The target is the TnsA endonuclease N-terminal domain from Hyphomicrobiales.

Target sequence: MNPKKNREITYESTLERDLAYILLAHPDVDDVRDQDAIGYVDDKQRKHTFDLVAHLKSGQKTAFAVKPSKRVASSGITETIDLIRAQAPKGFADDFAVRTGEHITRVRADNARLIHRARRTRCEDDIAAIAKVVATMRGAASINSLLAASINNGHGFYAVVCLIDDCVLEHVGPGRITYSSLVKPH

Starting minibinder sequence: MKFRIEYKDNILYVYFYNKKTGKIEEILFIMTKKEFRENAKEIIEIAKNYFGDEEVKEFIELLK

In silico complex, binder last:
Amino acid sequence: MNPKKNREITYESTLERDLAYILLAHPDVDDVRDQDAIGYVDDKQRKHTFDLVAHLKSGQKTAFAVKPSKRVASSGITETIDLIRAQAPKGFADDFAVRTGEHITRVRADNARLIHRARRTRCEDDIAAIAKVVATMRGAASINSLLAASINNGHGFYAVVCLIDDCVLEHVGPGRITYSSLVKPH
Amino acid sequence: MKFRIEYKDNILYVYFYNKKTGKIEEILFIMTKKEFRENAKEIIEIAKNYFGDEEVKEFIELLK
Repeated sequence: MNPKKNREITYESTLERDLAYILLAHPDVDDVRDQDAIGYVDDKQRKHTFDLVAHLKSGQKTAFAVKPSKRVASSGITETIDLIRAQAPKGFADDFAVRTGEHITRVRADNARLIHRARRTRCEDDIAAIAKVVATMRGAASINSLLAASINNGHGFYAVVCLIDDCVLEHVGPGRITYSSLVKPH
Repeated sequence: MKFRIEYKDNILYVYFYNKKTGKIEEILFIMTKKEFRENAKEIIEIAKNYFGDEEVKEFIELLK
């Protein structure tokens, strides 16, 4: 086995797994599924299998191809998607996208995993207490200071994450959600 | 519109203030002075949505 190819295969599967976490944490997404191969024609009959399909709450579907950034041009994925967009039957997908390590970052994946953990530990009493303070806000608060102003228990951080997941709060900035992060009313 | 700042238990509360009623209407920011400094760029961007240039200069001074 070529150790370099084995590490590259592992990286691609990590990107795909992380994208699934990110999509399932997204407020517009209902479910993420595998997709069957689809045929298309360029100079001959070909097939392509997308890595994931997001089923949106709207009822729309977006098919995703996951590629390391360095493989996007050499793989021809953009050209393949253009052909599939023109040729695919109704109902296969409503939209198509390519995602790379530039989109599927460790920060985004960690935030998605945090959202999934917060869902499992959801506490409505903590959420209600924080939401009372949020209802009087226009700008921003640090998560730590918001908690100090509303509640003081071990589940408060996850309740703030639940409020982000509920689209009551918005996490400000592209960074990891921590106690020092800012949130503002959505 | 004007803002007011209250300081409680190491937390700064920045409010919108109604001059006619003397009442605080809405909270704009809740964070420590250290957190203001650590998040200066984001806070200034948010403040620009609510305040004119002179009031934003006051926020910059608060971050020092």

All structures and outcomes described here are computed predictions, plausible but not verified by measurement.

## Mutant 1: I11N and L28V

The predicted binding outlook for I11N with L28V is negative relative to the starting design, which remains the incumbent. On the binder's second strand, N11 replaces nonpolar contact with target S145 by a hydrogen bond. On the third strand, V28 keeps the backbone hydrogen bonds to target G139 and A140 but loses leucine's packing against R138 and G139. Binder Y13 and I30 also lose touch with target A149 and M137, respectively, although the first helix gains contacts with target S180 and V172. Lost packing may explain the decline, but neither mutation is isolated.

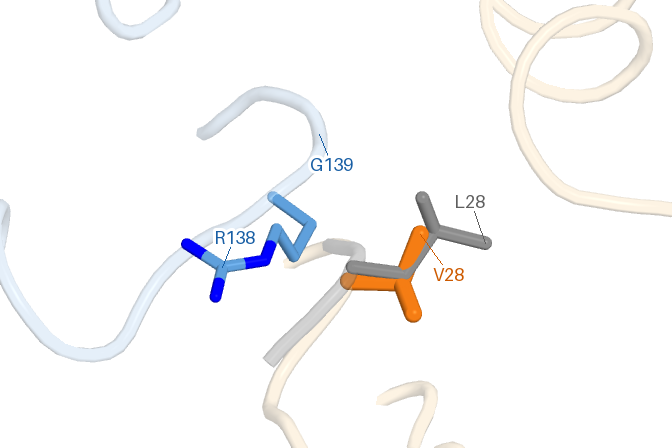
L28V beside target R138 and G139, with the old side chain in gray, the new one in orange and target residues in blue. In every panel, a dashed line is a polar contact in that particular model; a bond that most other predictions lack is treated as absent in the text.

## Mutant 2: L28I

Predicted binding by the L28I mutant trails that of the incumbent, so leucine stays. Like valine, isoleucine preserves the backbone hydrogen bonds while giving up packing against target R138 and G139. Binder F16 also loses contact with R138, while binder I46 gains contact with G139. Branching close to the backbone probably fits this target loop less well than leucine's more distant branch.

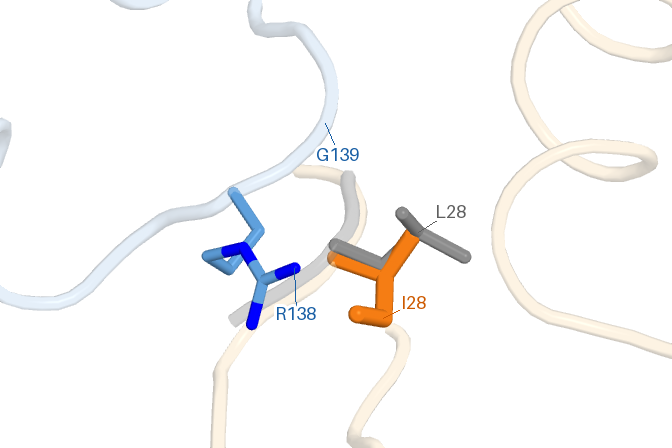
L28I shown with target R138 and G139.

## Mutant 3: Y50F

When Y50F is put into the binder, predicted affinity rises, and the mutant becomes the incumbent. Y50, in the binder's first helix, lies against target R138 and hydrogen-bonds to its backbone. Phenylalanine keeps the packing without that bond, and binder L28 loses contact with target G139. These losses do not explain the gain, though the hydroxyl may cost more to strip of water than its bond repays.

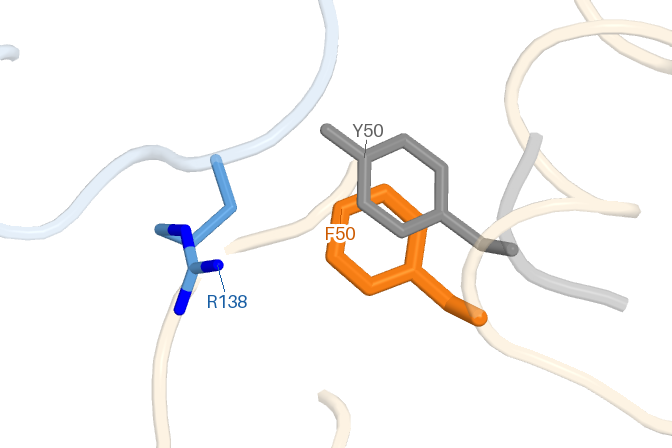
Y50F next to target R138.

## Mutant 4: I27D and L28I

Together, I27D and L28I make predicted binding far weaker, and both are discarded. In the incumbent, these third-strand residues pair through their backbones with target T136, R138, G139 and A140, while binder I27 rests against target M137. The mutant cannot be placed reliably on the target, so its contacts are unknown. L28I alone carries a smaller penalty in the starting design, suggesting that a charged residue with low strand propensity at position 27 adds to the damage.

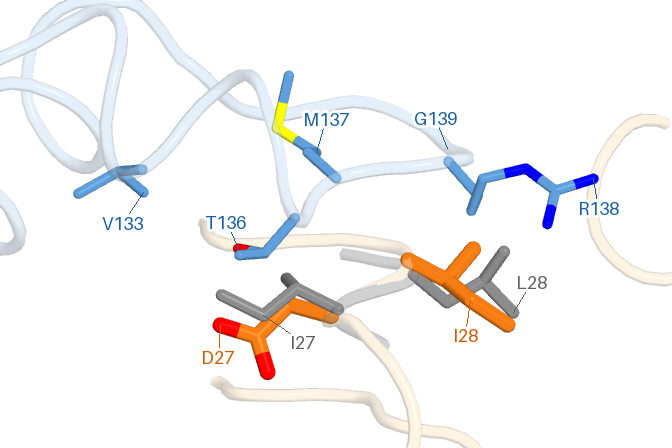
I27D and L28I laid onto the earlier design's pose, with target V133, T136, M137, R138 and G139.

## Mutant 5: N49E

The computed verdict on N49E is detrimental, and the incumbent stands. N49, in the binder's first helix, has no persistent target contact, whereas glutamate forms a salt bridge with target K184. The new contact does not account for the decline, but exposed salt bridges often contribute little because water already solvates both charges well.

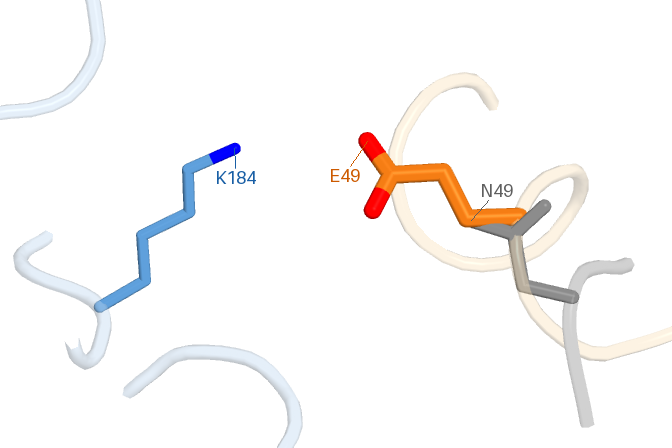
N49E shown with target K184.

## Mutant 6: E42N and K64Q

For E42N with K64Q, the predicted binding outlook is negative, and neither is kept. Binder residue 42, in the first helix, touches target V172 as either glutamate or asparagine. Residue 64, at the binder's end, makes no lasting target contact in either form. Binder I46 gains contact with target G139, so the contacts offer no clear cause for the loss.

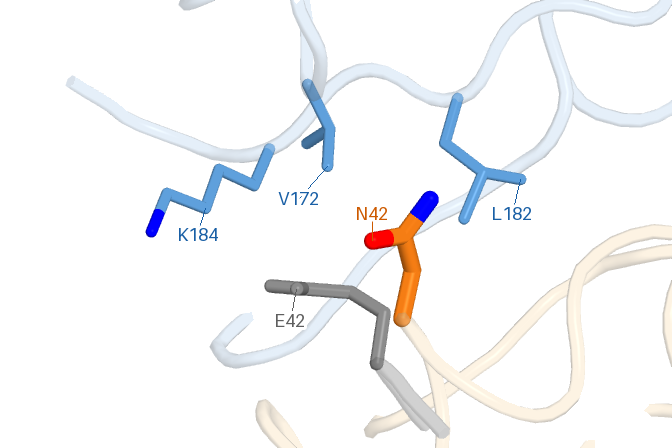
E42N near target V172, L182 and K184.

## Mutant 7: E42R and F50Y

Modelled binding by the mutant carrying E42R and F50Y resembles that of the incumbent, which is retained. Binder R42 still contacts target V172 despite the charge reversal. The restored binder Y50 lies against target R138, this time without the hydrogen bond. Arginine could be offsetting a cost of returning to tyrosine, or both changes could be neutral here.

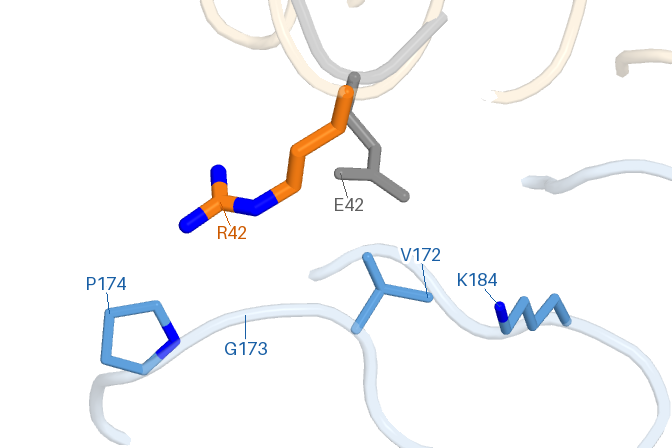
E42R with target V172, G173, P174 and K184.

## Mutant 8: E26G and K33R

When E26G and K33R enter the binder, predicted affinity rises, and both join Y50F in the incumbent. E26, on the binder's third strand, packs against target R138 and forms a salt bridge with it. Glycine gives up these interactions and only grazes target T136, while binder I27 loses contact with target M137. Binder residue 33, in the first helix, has no stable target contact before or after. Removing the glutamate may let the strand or R138 settle more favorably, but the gain cannot be assigned to either mutation.

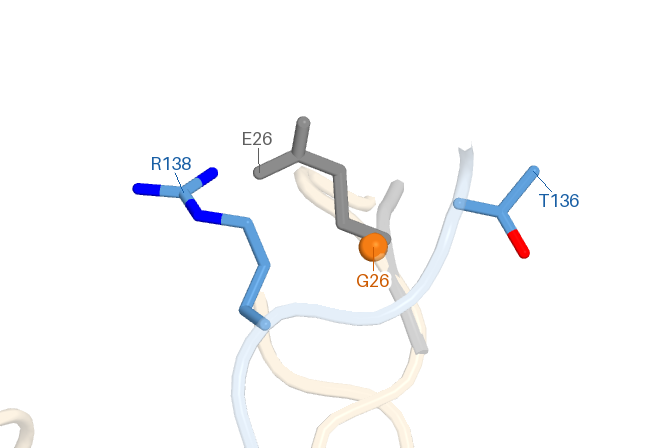
E26G beside target T136 and R138.

## Mutant 9: L28I and M31F

Combining L28I with M31F makes little difference to predicted binding, and the pair is not adopted. Binder I28 again keeps its backbone bonds and loses packing against target R138. Further along the strand, F31 abandons methionine's contacts with target A141 and L182 and only brushes S142 and S145. Binder I30 also loses target A149. The binder's first helix may compensate: N39 gains a hydrogen bond to the backbone of target S180, I43 meets target L182, and F50 meets target G139.

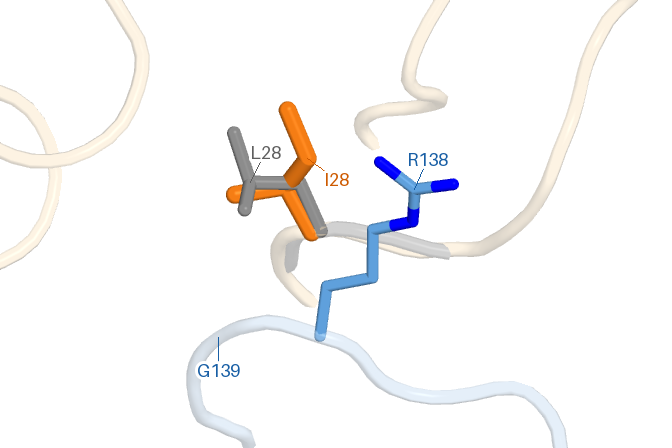
L28I next to target R138 and G139.

## Mutant 10: I11W and L28E

The computed verdict on I11W with L28E is strongly detrimental, and the incumbent is unchanged. Beforehand, binder I11 contacts target S145, and binder L28 lies against target R138 while its backbone pairs with G139 and A140. No dependable bound arrangement emerges for the mutant. Tryptophan may be too bulky, or glutamate may disturb the strand pairing despite the nearby arginine; the two effects cannot be separated.

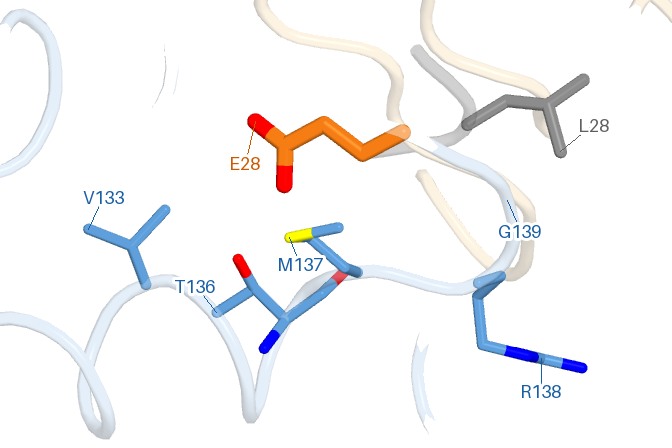
L28E laid onto the earlier design's pose, with target V133, T136, M137, R138 and G139.

## Mutant 11: F16L

The predicted binding outlook for F16L is positive, and the mutation is carried forward. On the binder's second strand, leucine maintains the contact that phenylalanine makes with target R138. Binder E25, on the adjacent strand, gains a backbone hydrogen bond to the same arginine. The smaller side chain plausibly leaves room for this bond to form.

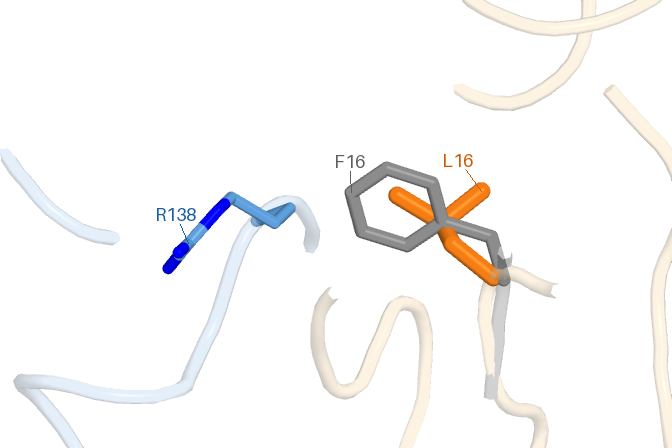
F16L beside target R138.

## Mutant 12: N39H

Predicted binding by the N39H mutant is close to that of the incumbent, so asparagine stays. Histidine preserves this first-helix position's contact with target L182 and adds a hydrogen bond to the backbone of target S180. That bond may do little more than replace bonds to water.

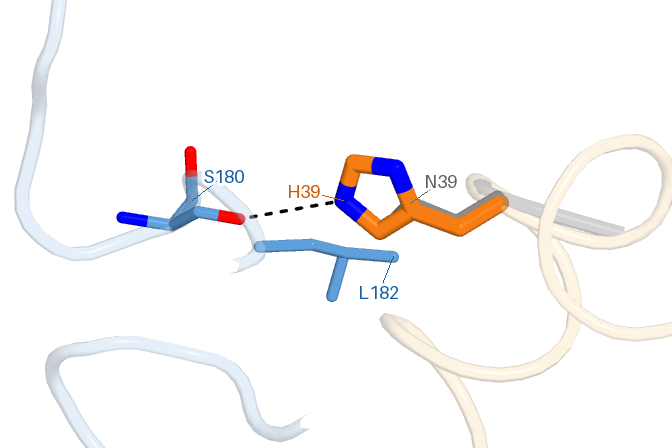
N39H with target S180 and L182.

## Mutant 13: N39H and E42D

When N39H and E42D are introduced together, predicted affinity holds, and neither is adopted. Binder H39 again contacts target L182 and bonds to the S180 backbone. Binder D42 sits against target V172, whereas the incumbent's E42 only skims V172 and L182. Since N39H alone is also neutral, the closer contact at position 42 appears to add little.

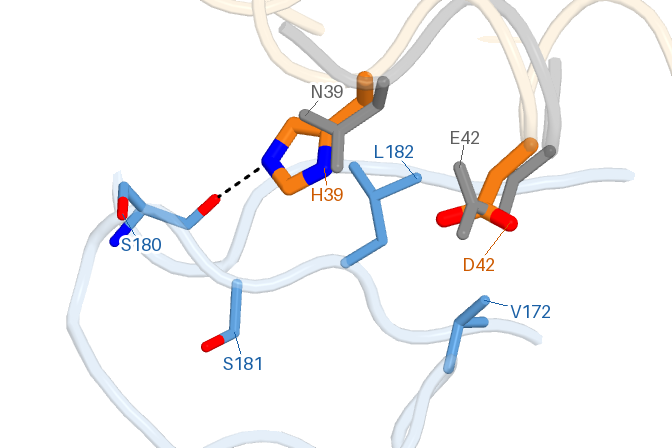
N39H and E42D with target V172, S180, S181 and L182.

## Mutant 14: Y13F and E38L

Y13F with E38L leaves expected binding about the same, and the incumbent remains. Binder residue 13, on the second strand, contacts target A149 with or without its hydroxyl, suggesting that the ring supplies the interaction. Binder residue 38, in the first helix, has no sustained target contact in either form. Binder I27 gains packing against target T136 without evident benefit.

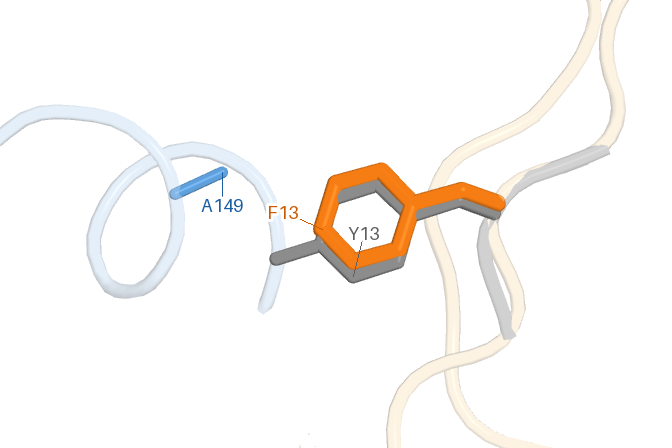
Y13F next to target A149.

## Mutant 15: E38L

The computed verdict on E38L alone is inconsequential, and it is not kept. Neither glutamate nor leucine engages the target consistently from this helical position. Together with the preceding mutant, this suggests that Y13F is also close to neutral.

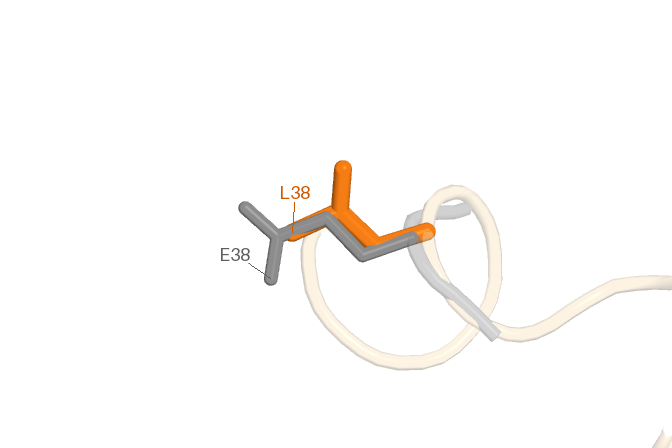
E38L, with no target residue close enough to be drawn.

## Final design and target preferences

The best design carries F16L, E26G, K33R and Y50F. It is predicted to bind far better than the starting design, and its interface is modelled with confidence.

Final sequence: MKFRIEYKDNILYVYLYNKKTGKIEGILFIMTRKEFRENAKEIIEIAKNFFGDEEVKEFIELLK

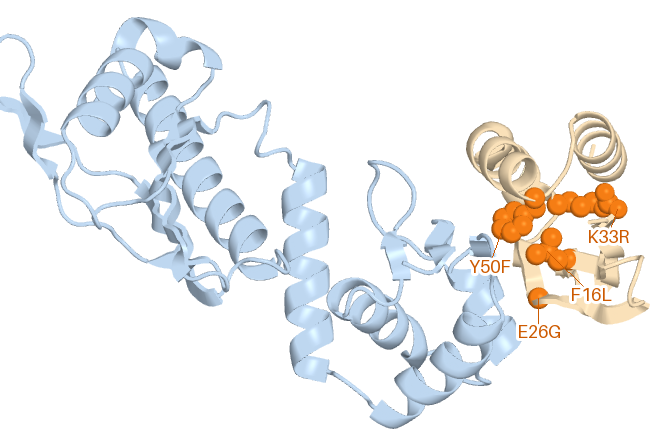
The final complex, with the target in pale blue, the binder in pale orange and side chains that differ from the start as orange spheres.

The predictions favor a binder strand that pairs with the target backbone from T136 to S142. Binder I27, L28 and I30 supply this pairing, and E25 adds a backbone hydrogen bond to target R138. Hydrophobic side chains accompany it: binder L28 meets target R138, F29 meets A140, I30 meets A141, S145 and A149, and M31 meets A141 and L182. Leucine is the preferred residue at binder position 28, where valine and isoleucine lose packing.

Around target R138, the predictions favor nonpolar packing from binder L16, L28 and F50. The salt bridge from binder position 26 is dispensable, at least alongside K33R. Elsewhere, the binder retains an aliphatic I11 against target S145, an aromatic ring at position 13 against target A149, and N39 against target L182, where histidine is tolerated. Binder E35 hydrogen-bonds to target S142 and S145, although alternatives to it are untested.

The predictions argue most strongly against acidic residues at binder positions 27 and 28, with the caveat that each appears only alongside another mutation, including the bulky I11W. They also give no reward for added polar contacts from the first helix: the hydrogen bond to target S180 is neutral, and the salt bridge to target K184 accompanies weaker predicted binding.